User: The target is YaaA, an S4 domain-containing protein. Where does this antibody Fv sit on it?

Target sequence: MKIDTEYLKLDSFLKAVNAVASGGEAKMAIQDGFVIVNNEVETRRGRKLRPGDTVEIKGGARYSVE

Starting Fv: VH: QVQLQESGPGLVKPSETLSLTCTVSGGSISDSSYNWGWIRQPPGKGLEWIGSIHRRLGIYYNPSLKSRVTISVDTSKNQFSLKMNSMTAADTAVYYCARIPVRFGLRRRSKSSDLFAYWGQGTLVTVSS VL: QSALTQPPSVSGAPGQRVAISCTGSSANINSRQPVHWYQQLPRTAPKLLIYGTSNRPSGVPDRFSGSQSGTSASLVITGLQPEDEADYFCQSYDISLSAWVFGTGTKVTVL

A model of the two together, with the target as the first chain:
Amino acid sequence: MKIDTEYLKLDSFLKAVNAVASGGEAKMAIQDGFVIVNNEVETRRGRKLRPGDTVEIKGGARYSVE
Amino acid sequence: QVQLQESGPGLVKPSETLSLTCTVSGGSISDSSYNWGWIRQPPGKGLEWIGSIHRRLGIYYNPSLKSRVTISVDTSKNQFSLKMNSMTAADTAVYYCARIPVRFGLRRRSKSSDLFAYWGQGTLVTVSS
Amino acid sequence: QSALTQPPSVSGAPGQRVAISCTGSSANINSRQPVHWYQQLPRTAPKLLIYGTSNRPSGVPDRFSGSQSGTSASLVITGLQPEDEADYFCQSYDISLSAWVFGTGTKVTVL
């Protein structure tokens, strides 16, 4: 996914790629440990994502930040 | 409450394609809180995850099976399906469809009814000539 | 290539305590990678027994408990009952395989 800002927060990224329907869904998925950033589980919904970062949802969906 | 039921042939010839359907009742296959998946169990052996679908996230496959597996969804029938090509005797197994929660955690819910119906009853598929 | 290893069998008399180990690696069991447990009674589908390492769904007796330390998880059954005779599987997500993986399974026999 291409971003036009310096960074995008993880919860906003999940909404932008349609991985979740709402910020509440994003928060719960992240805090429950289902989101992997740069090959490590990330539990902070405000994690800043920059070009070069990778995001994976447990179960296979994988994204690159560009 | 939520129930899953596998349907399809119990016998498949070697090299042919297995086609199974899972019918969901008591809930919606479009619920973004869950993944919907296929798991198999060879007789007397352990469980193997085949693949899963999330209404929004897409379809994911076990990398060891990815080259010959296709999972699809029919939301109008509240169903999802498995096709597995090039079946061999090693693919003889009980095939389960299942609801896999995306979120296990500290959700504040007083009810746990959504946790009870995670698996269908299973259907034996035998690969034999 | 089993990413999660369990003993093939354990046994105990009624009322005793049995423990089932699930041994993995940092790719599948760590402080941020919970382990789930399933019970499979004879000729039935697996049933979720423990999720998020230590949480019991409604309807699961409190004699079942789970824990995790390092790259291993444990399921403990206290007050063993005849109906606990079943196969038990651990499950986690393996980051290096990008796959959900199940343990090799443990048969619990009630003597």

Model: The site spans a helical stretch carrying target Glu25 and Asp32, nonpolar side chains such as Phe34 and Ile36, and the strands and turn around Lys58. All structures and outcomes here are computed predictions, with no experimental check. Numbering is sequential along each chain, and antibody residues are marked heavy or light.

User: Is the light R32Y/Y93N design worth pursuing for binding?

Model: No, it is predicted to bind worse. Light Arg32 originally hydrogen-bonds to the backbone of target Val41, while light Tyr93 lies against target Ile36 and Lys58 and hydrogen-bonds to Glu56. The variant has no reliable pose, so its contacts are unknown.

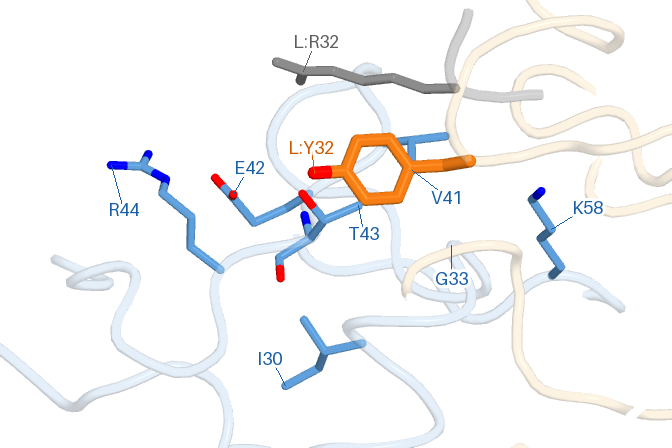
Light R32Y is overlaid on the earlier pose near target Val41 and Thr43, with the old side chain gray, the new one orange and target residues blue. Dashes in these pictures mark polar contacts in a single prediction; the discussion ignores those that don't recur across predictions.

User: What does heavy R56K/light G52L do to binding?

Model: It strengthens predicted binding, and this becomes the parent sequence for further mutations. Heavy Lys56 rests against target Asn18, giving up arginine's salt bridge to Glu25. Light Leu52 reaches target Asp32 where glycine had no stable contact, so added packing may outweigh that loss.

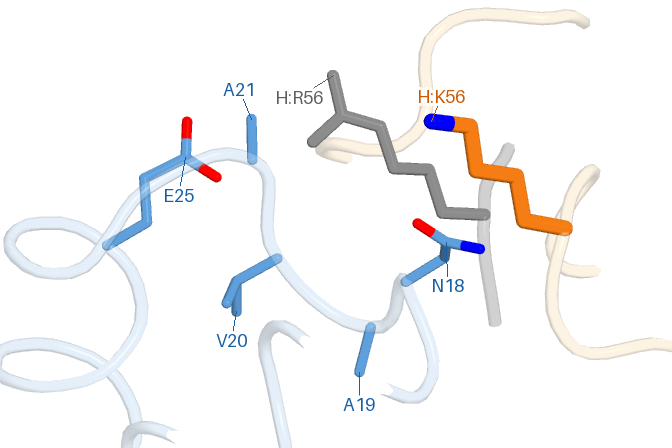
Heavy R56K is shown with target Asn18, Ala21 and Glu25.

User: Rate heavy S33Y/K56R: helps, hurts, or neutral?

Model: It hurts predicted binding. Heavy Ser33 only grazes target Glu25, heavy Lys56 meets target Asn18, and their replacements cannot be placed reliably. Since the starting design accommodates heavy Arg56, the bulky tyrosine is a plausible but unproven cause.

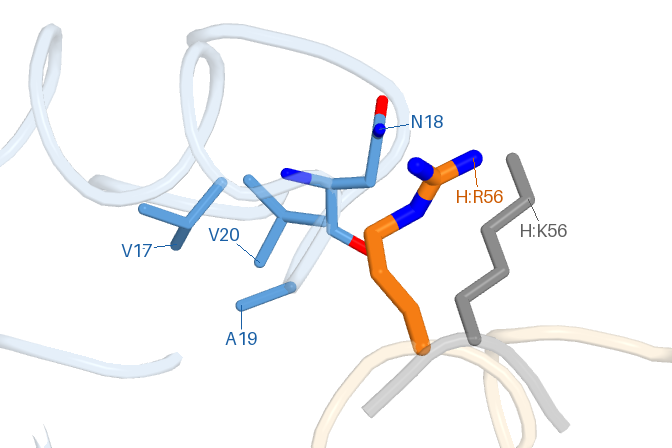
Heavy K56R is overlaid on the earlier pose near target Asn18 and Ala19.

User: Is the effect of heavy S32T/V102E on affinity positive, negative, or null?

Model: Strongly negative, by prediction. In the parent sequence, heavy Ser32 brushes target Ala19, and heavy Val102 brushes target Phe34 and Ile57. No dependable pose emerges, but a charge beside those two nonpolar residues could be costly.

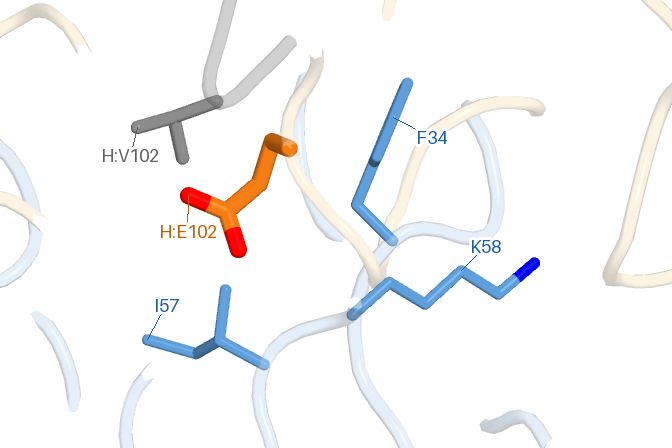
Heavy V102E is overlaid on the earlier pose near target Phe34 and Ile57.

User: What does heavy Y60I/light Y93V do to the strength of the complex?

Model: It is predicted to weaken it greatly. Heavy Tyr60 covers target Gly60 and Ala61, and light Tyr93 covers target Ile36, Glu56 and Lys58. The new pose is uncertain, though losing two broad rings and the hydrogen bond to Glu56 may explain the drop.

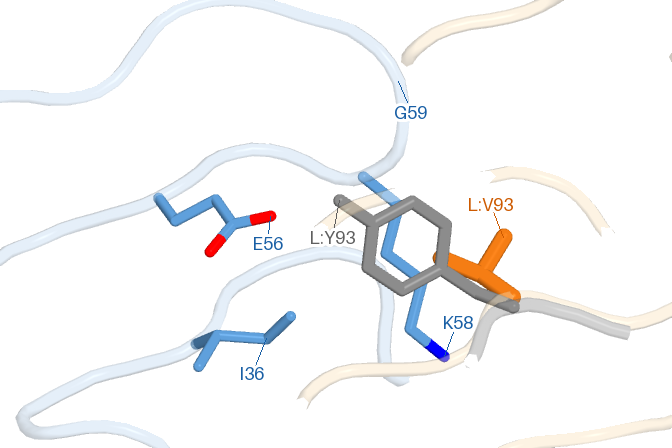
Light Y93V is overlaid on the earlier pose near target Ile36, Glu56 and Lys58.

User: Is heavy R103W/G105V with light Q33G deleterious to binding?

Model: No, it is predicted to be advantageous and becomes the parent sequence. Heavy Trp103 trades arginine's salt bridge with target Glu25 for packing against Phe34. Heavy Val105 meets target Glu25, while light Gly33 gives up target Val41. The antibody shifts, bringing heavy Phe104 onto target Met28 and Ala29. Better nonpolar coverage may be responsible, though no mutation is isolated.

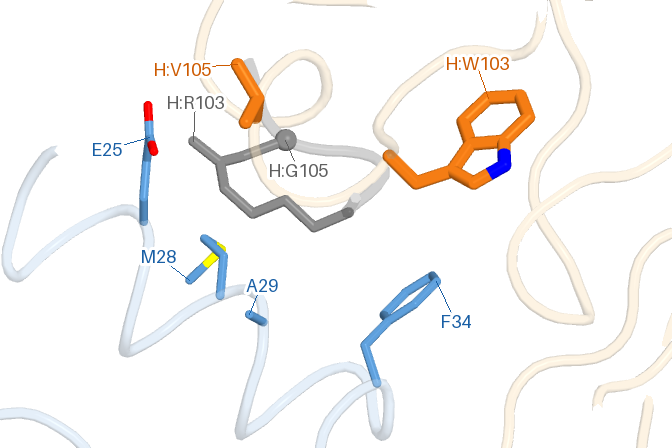
Heavy R103W/G105V is shown with target Glu25, Met28, Ala29 and Phe34.

User: Is heavy K56R/Y60P worth pursuing?

Model: Yes, it is predicted to bind better and is carried forward. Heavy Lys56 has no stable contact by now, whereas arginine hydrogen-bonds to target Asn18 and touches Ala19 and Ala21. Heavy Pro60 keeps target Gly59 and Gly60 but leaves Ala61, which gains a backbone hydrogen bond with heavy Leu57. Proline's rigidity may help that pairing.

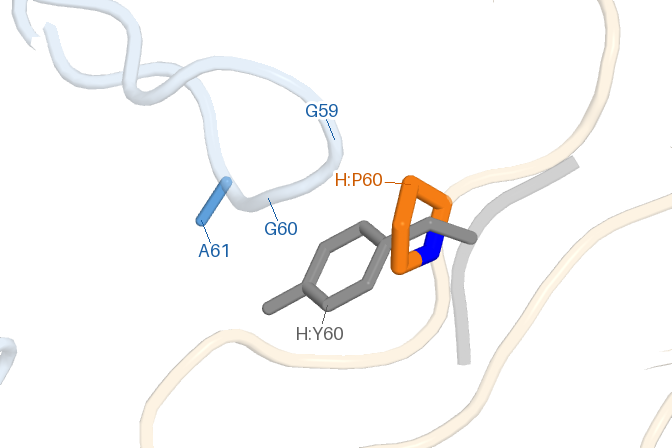
Heavy Y60P is shown with target Gly59, Gly60 and Ala61.

User: What does heavy R107Y/light R32L do to binding?

Model: Nothing notable; predicted binding holds steady, and the parent sequence stays. Heavy Tyr107 loses arginine's contact with target Met28 and salt bridge to Asp32, but heavy Arg108 takes over the bridge, perhaps compensating. Light residue 32 moves from target Thr43 to Gly33.

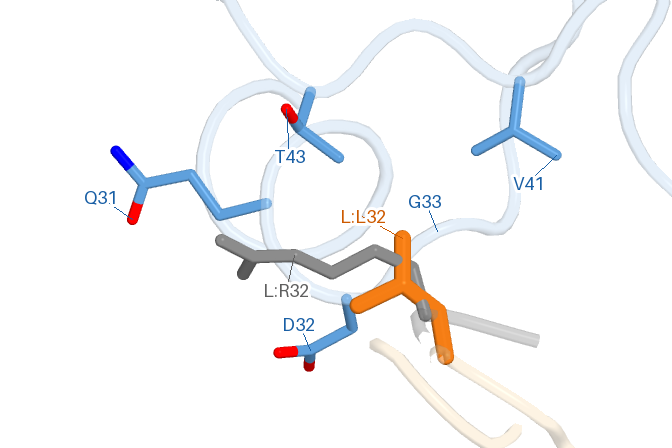
Light R32L is shown with target Gly33 and Thr43.

User: Rate heavy F104Y with light L52I/I95G: helps, hurts, or neutral?

Model: It hurts modelled binding. Heavy Tyr104 keeps phenylalanine's partners, and light Ile52 touches target Asp32 as well as Phe34. Light Gly95, however, loses isoleucine's packing against target Ile36 and Asn39, and the backbone bond to target Ala61 disappears. Either loss could contribute.

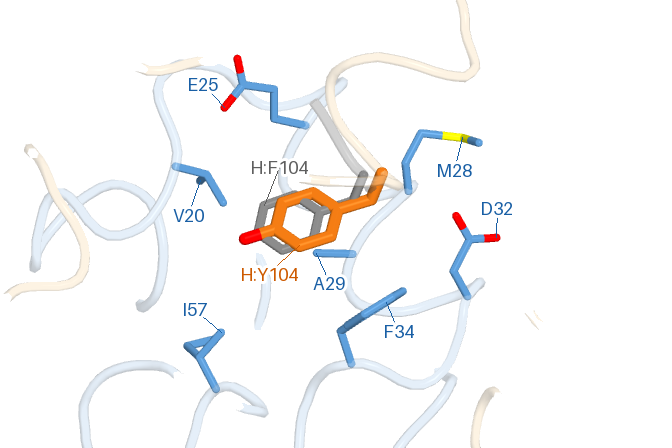
Heavy F104Y is shown with target Met28, Ala29 and Phe34.

User: Is the effect of heavy W103Y with light Y93E/I95V on affinity positive, negative, or null?

Model: The predicted effect is very negative. The mutations shrink heavy Trp103 at target Phe34 and light Ile95 at target Ile36, and put an acid where light Tyr93 bonds to target Glu56. Charge repulsion is plausible, but there is no trustworthy pose to confirm it.

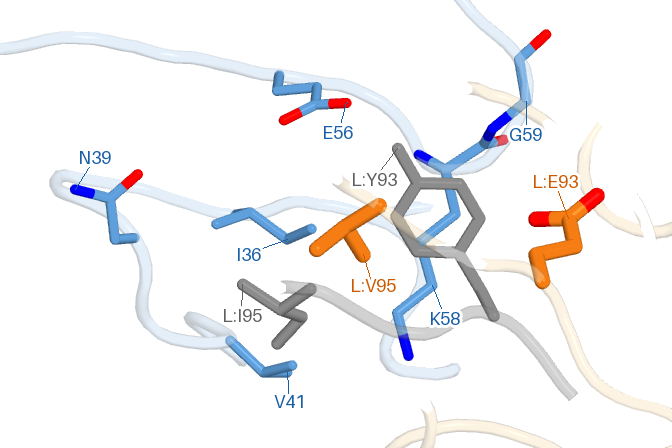
Light Y93E/I95V is shown with target Ile36, Asn39, Glu56 and Lys58.

User: What does heavy F104V/light P34L do to the strength of the complex?

Model: It weakens the modelled complex. Heavy Val104 still meets target Met28, Ala29 and Phe34, and light Leu34 keeps target Phe34 while adding Lys58. Valine may fill the space less fully, and contacts from heavy Arg56 to target Ala21 and heavy Val105 to target Glu25 vanish.

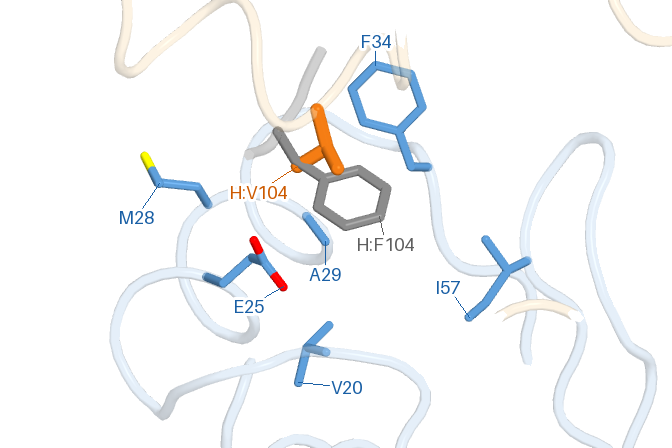
Heavy F104V is shown with target Met28, Ala29 and Phe34.

User: Is light L52Q/I95L deleterious to binding?

Model: Yes, it is predicted to be deleterious. Light Gln52 stays on target Phe34, light Leu95 keeps target Ile36 while exchanging Asn39 for Val41, and light Tyr93 loses target Gly59. These small changes do not clearly explain the decline.

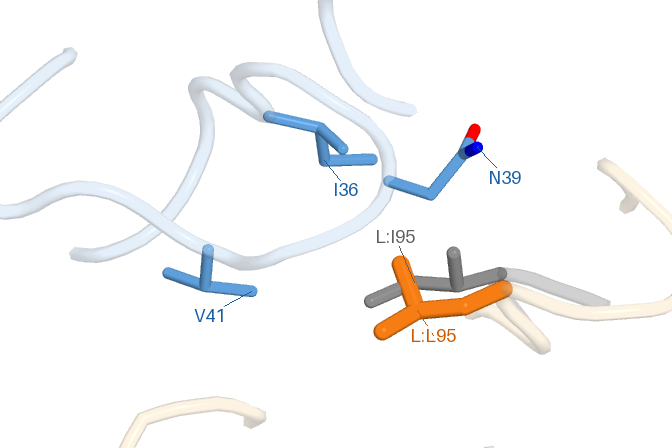
Light I95L is shown with target Ile36, Asn39 and Val41.

User: Is heavy L57F/light G33E worth pursuing?

Model: No, it is expected to bind worse. Heavy Phe57 keeps the backbone bond but exchanges target Ala19 for Gly60. Light Glu33 gains a salt bridge to target Lys58, yet light Pro34 and Leu52 both leave target Phe34. An added ion pair may not repay the lost packing.

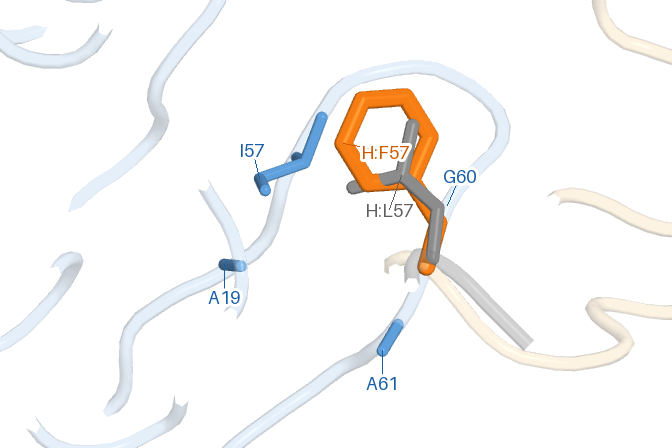
Heavy L57F is shown with target Ala19, Ile57, Gly60 and Ala61.

User: What does heavy R107K/light N30G do to binding?

Model: It strengthens predicted binding, giving a new parent sequence. Heavy Lys107 keeps the salt bridge to target Asp32 but leaves Met28. Light Gly30 loses a faint contact with target Val41, while the backbones of light Ser31 and Gly33 gain hydrogen bonds to target Lys58. Glycine may let that loop settle, offsetting packing lost by light Leu52 and Tyr93.

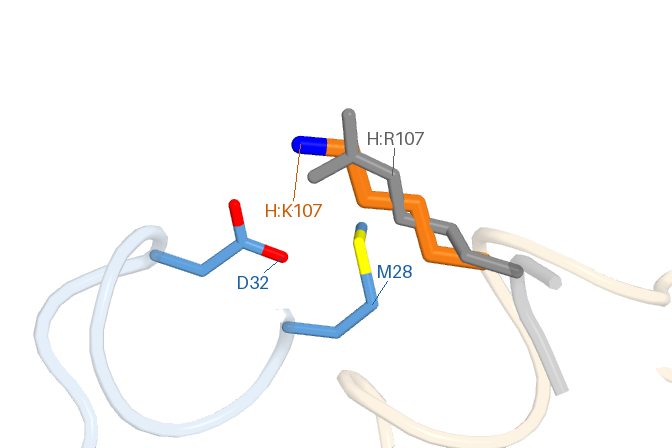
Heavy R107K is shown with target Met28 and Asp32.

User: Rate light S31D/W100T: helps, hurts, or neutral?

Model: It hurts computed binding. Light Asp31 keeps the backbone bond to target Lys58 and adds Val41. But target Gly59 loses both light Trp100 and heavy Pro60, suggesting that threonine is too small to cover this turn.

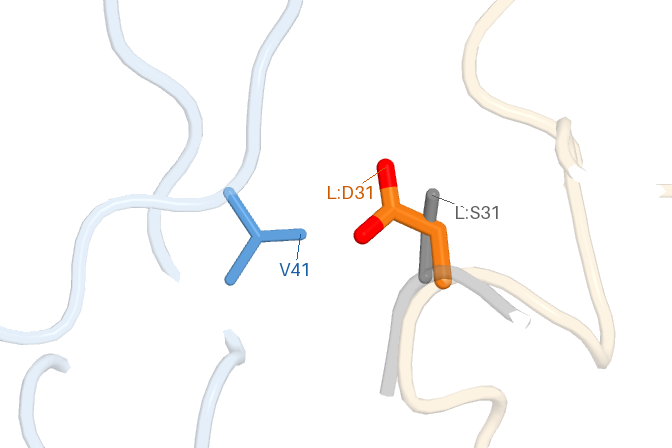
Light S31D is shown with target Val41.

User: Is the effect of heavy S52A/L57A/W103R on affinity positive, negative, or null?

Model: Sharply negative in the prediction. Heavy Ala52 loses a glancing contact with target Gly59, heavy Ala57 leaves target Ile57 and Ala61 for Tyr63, and heavy Arg103 abandons target Phe34. The antibody shifts, and heavy Arg56 loses its bond to target Asn18. Removing two nonpolar anchors together probably unseats it.

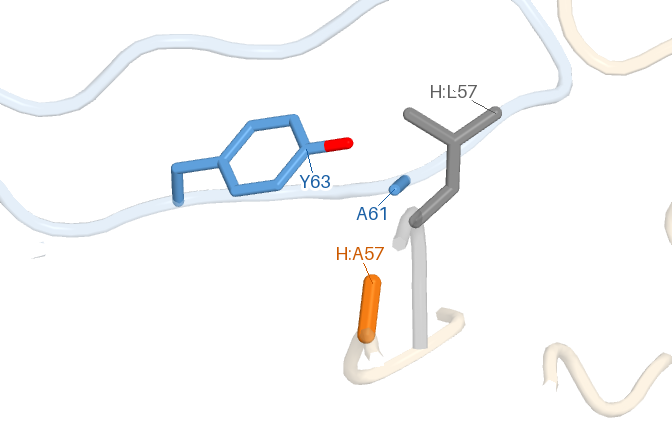
Heavy L57A is shown near target Ala61 and Tyr63, with the old binder overlaid on the new pose.

User: What does light P34D/Y93E do to the strength of the complex?

Model: It is expected to weaken it severely. Acids replace light Pro34, which rests on target Phe34, and light Tyr93, which bonds to target Glu56. The pose is unresolved, but negative charge seems ill suited beside either an aromatic face or another acid.

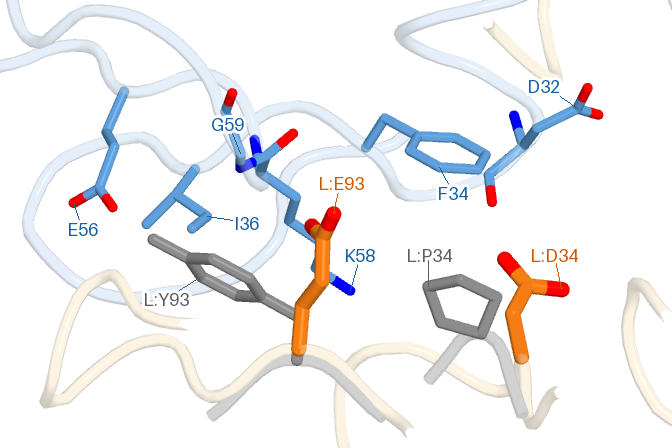
Light P34D/Y93E is overlaid on the earlier pose near target Phe34, Glu56 and Lys58.

User: Is light S31Y/L52P deleterious to binding?

Model: Yes, it is predicted to be highly deleterious. Light Tyr31 adds hydrogen bonds to the backbones of target Asn39 and Val41, while light Pro52 loses a slight touch on target Phe34. Bonds from heavy Arg56 to target Asn18 and light Gly33 to target Lys58 give way to other polar contacts. Proline may distort its loop, but the contacts alone do not explain so large a fall.

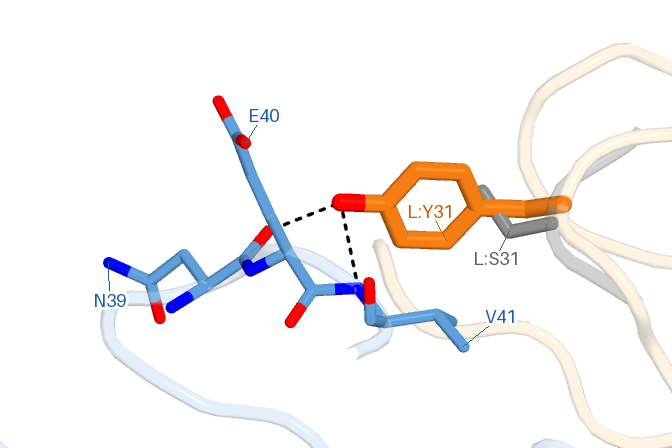
Light S31Y is shown with target Asn39, Glu40 and Val41.

User: Which design is best overall?

Model: The one carrying heavy Y60P/R103W/G105V/R107K and light N30G/Q33G/G52L. It is predicted to bind far better than the start, with a confidently modelled interface.

Its sequence: VH: QVQLQESGPGLVKPSETLSLTCTVSGGSISDSSYNWGWIRQPPGKGLEWIGSIHRRLGIPYNPSLKSRVTISVDTSKNQFSLKMNSMTAADTAVYYCARIPVWFVLKRRSKSSDLFAYWGQGTLVTVSS VL: QSALTQPPSVSGAPGQRVAISCTGSSANIGSRGPVHWYQQLPRTAPKLLIYLTSNRPSGVPDRFSGSQSGTSASLVITGLQPEDEADYFCQSYDISLSAWVFGTGTKVTVL

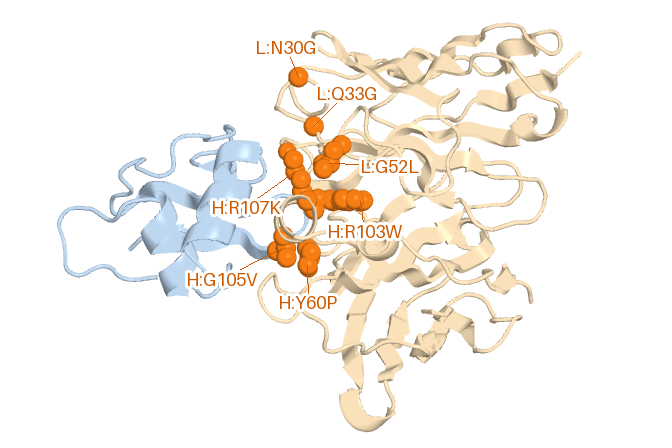
The final complex shows the target in pale blue and the binder in pale orange, with side chains that differ from the start as orange spheres.

User: What does this target want from a binder?

Model: The predictions favor large nonpolar side chains around target Phe34: heavy Trp103 and Phe104, the latter also covering target Met28 and Ala29. Light Pro34 joins them, and light Ile95 covers target Ile36. Along target Ile57 to Ala61, they favor packing by heavy Leu57, heavy Pro60 and light Trp100, plus backbone hydrogen bonds from heavy Leu57 and a glycine-rich light loop.

The favored polar partners are light Tyr93 for target Glu56, heavy Arg56 for target Asn18, and a positive side chain such as heavy Lys107 for target Asp32.

They disfavor acids beside target Phe34 or Glu56, shrinking the nonpolar anchors, and replacing light Tyr93, since every design without it lacks a reliable pose. Because the mutations come in groups, each single-position preference remains an inference.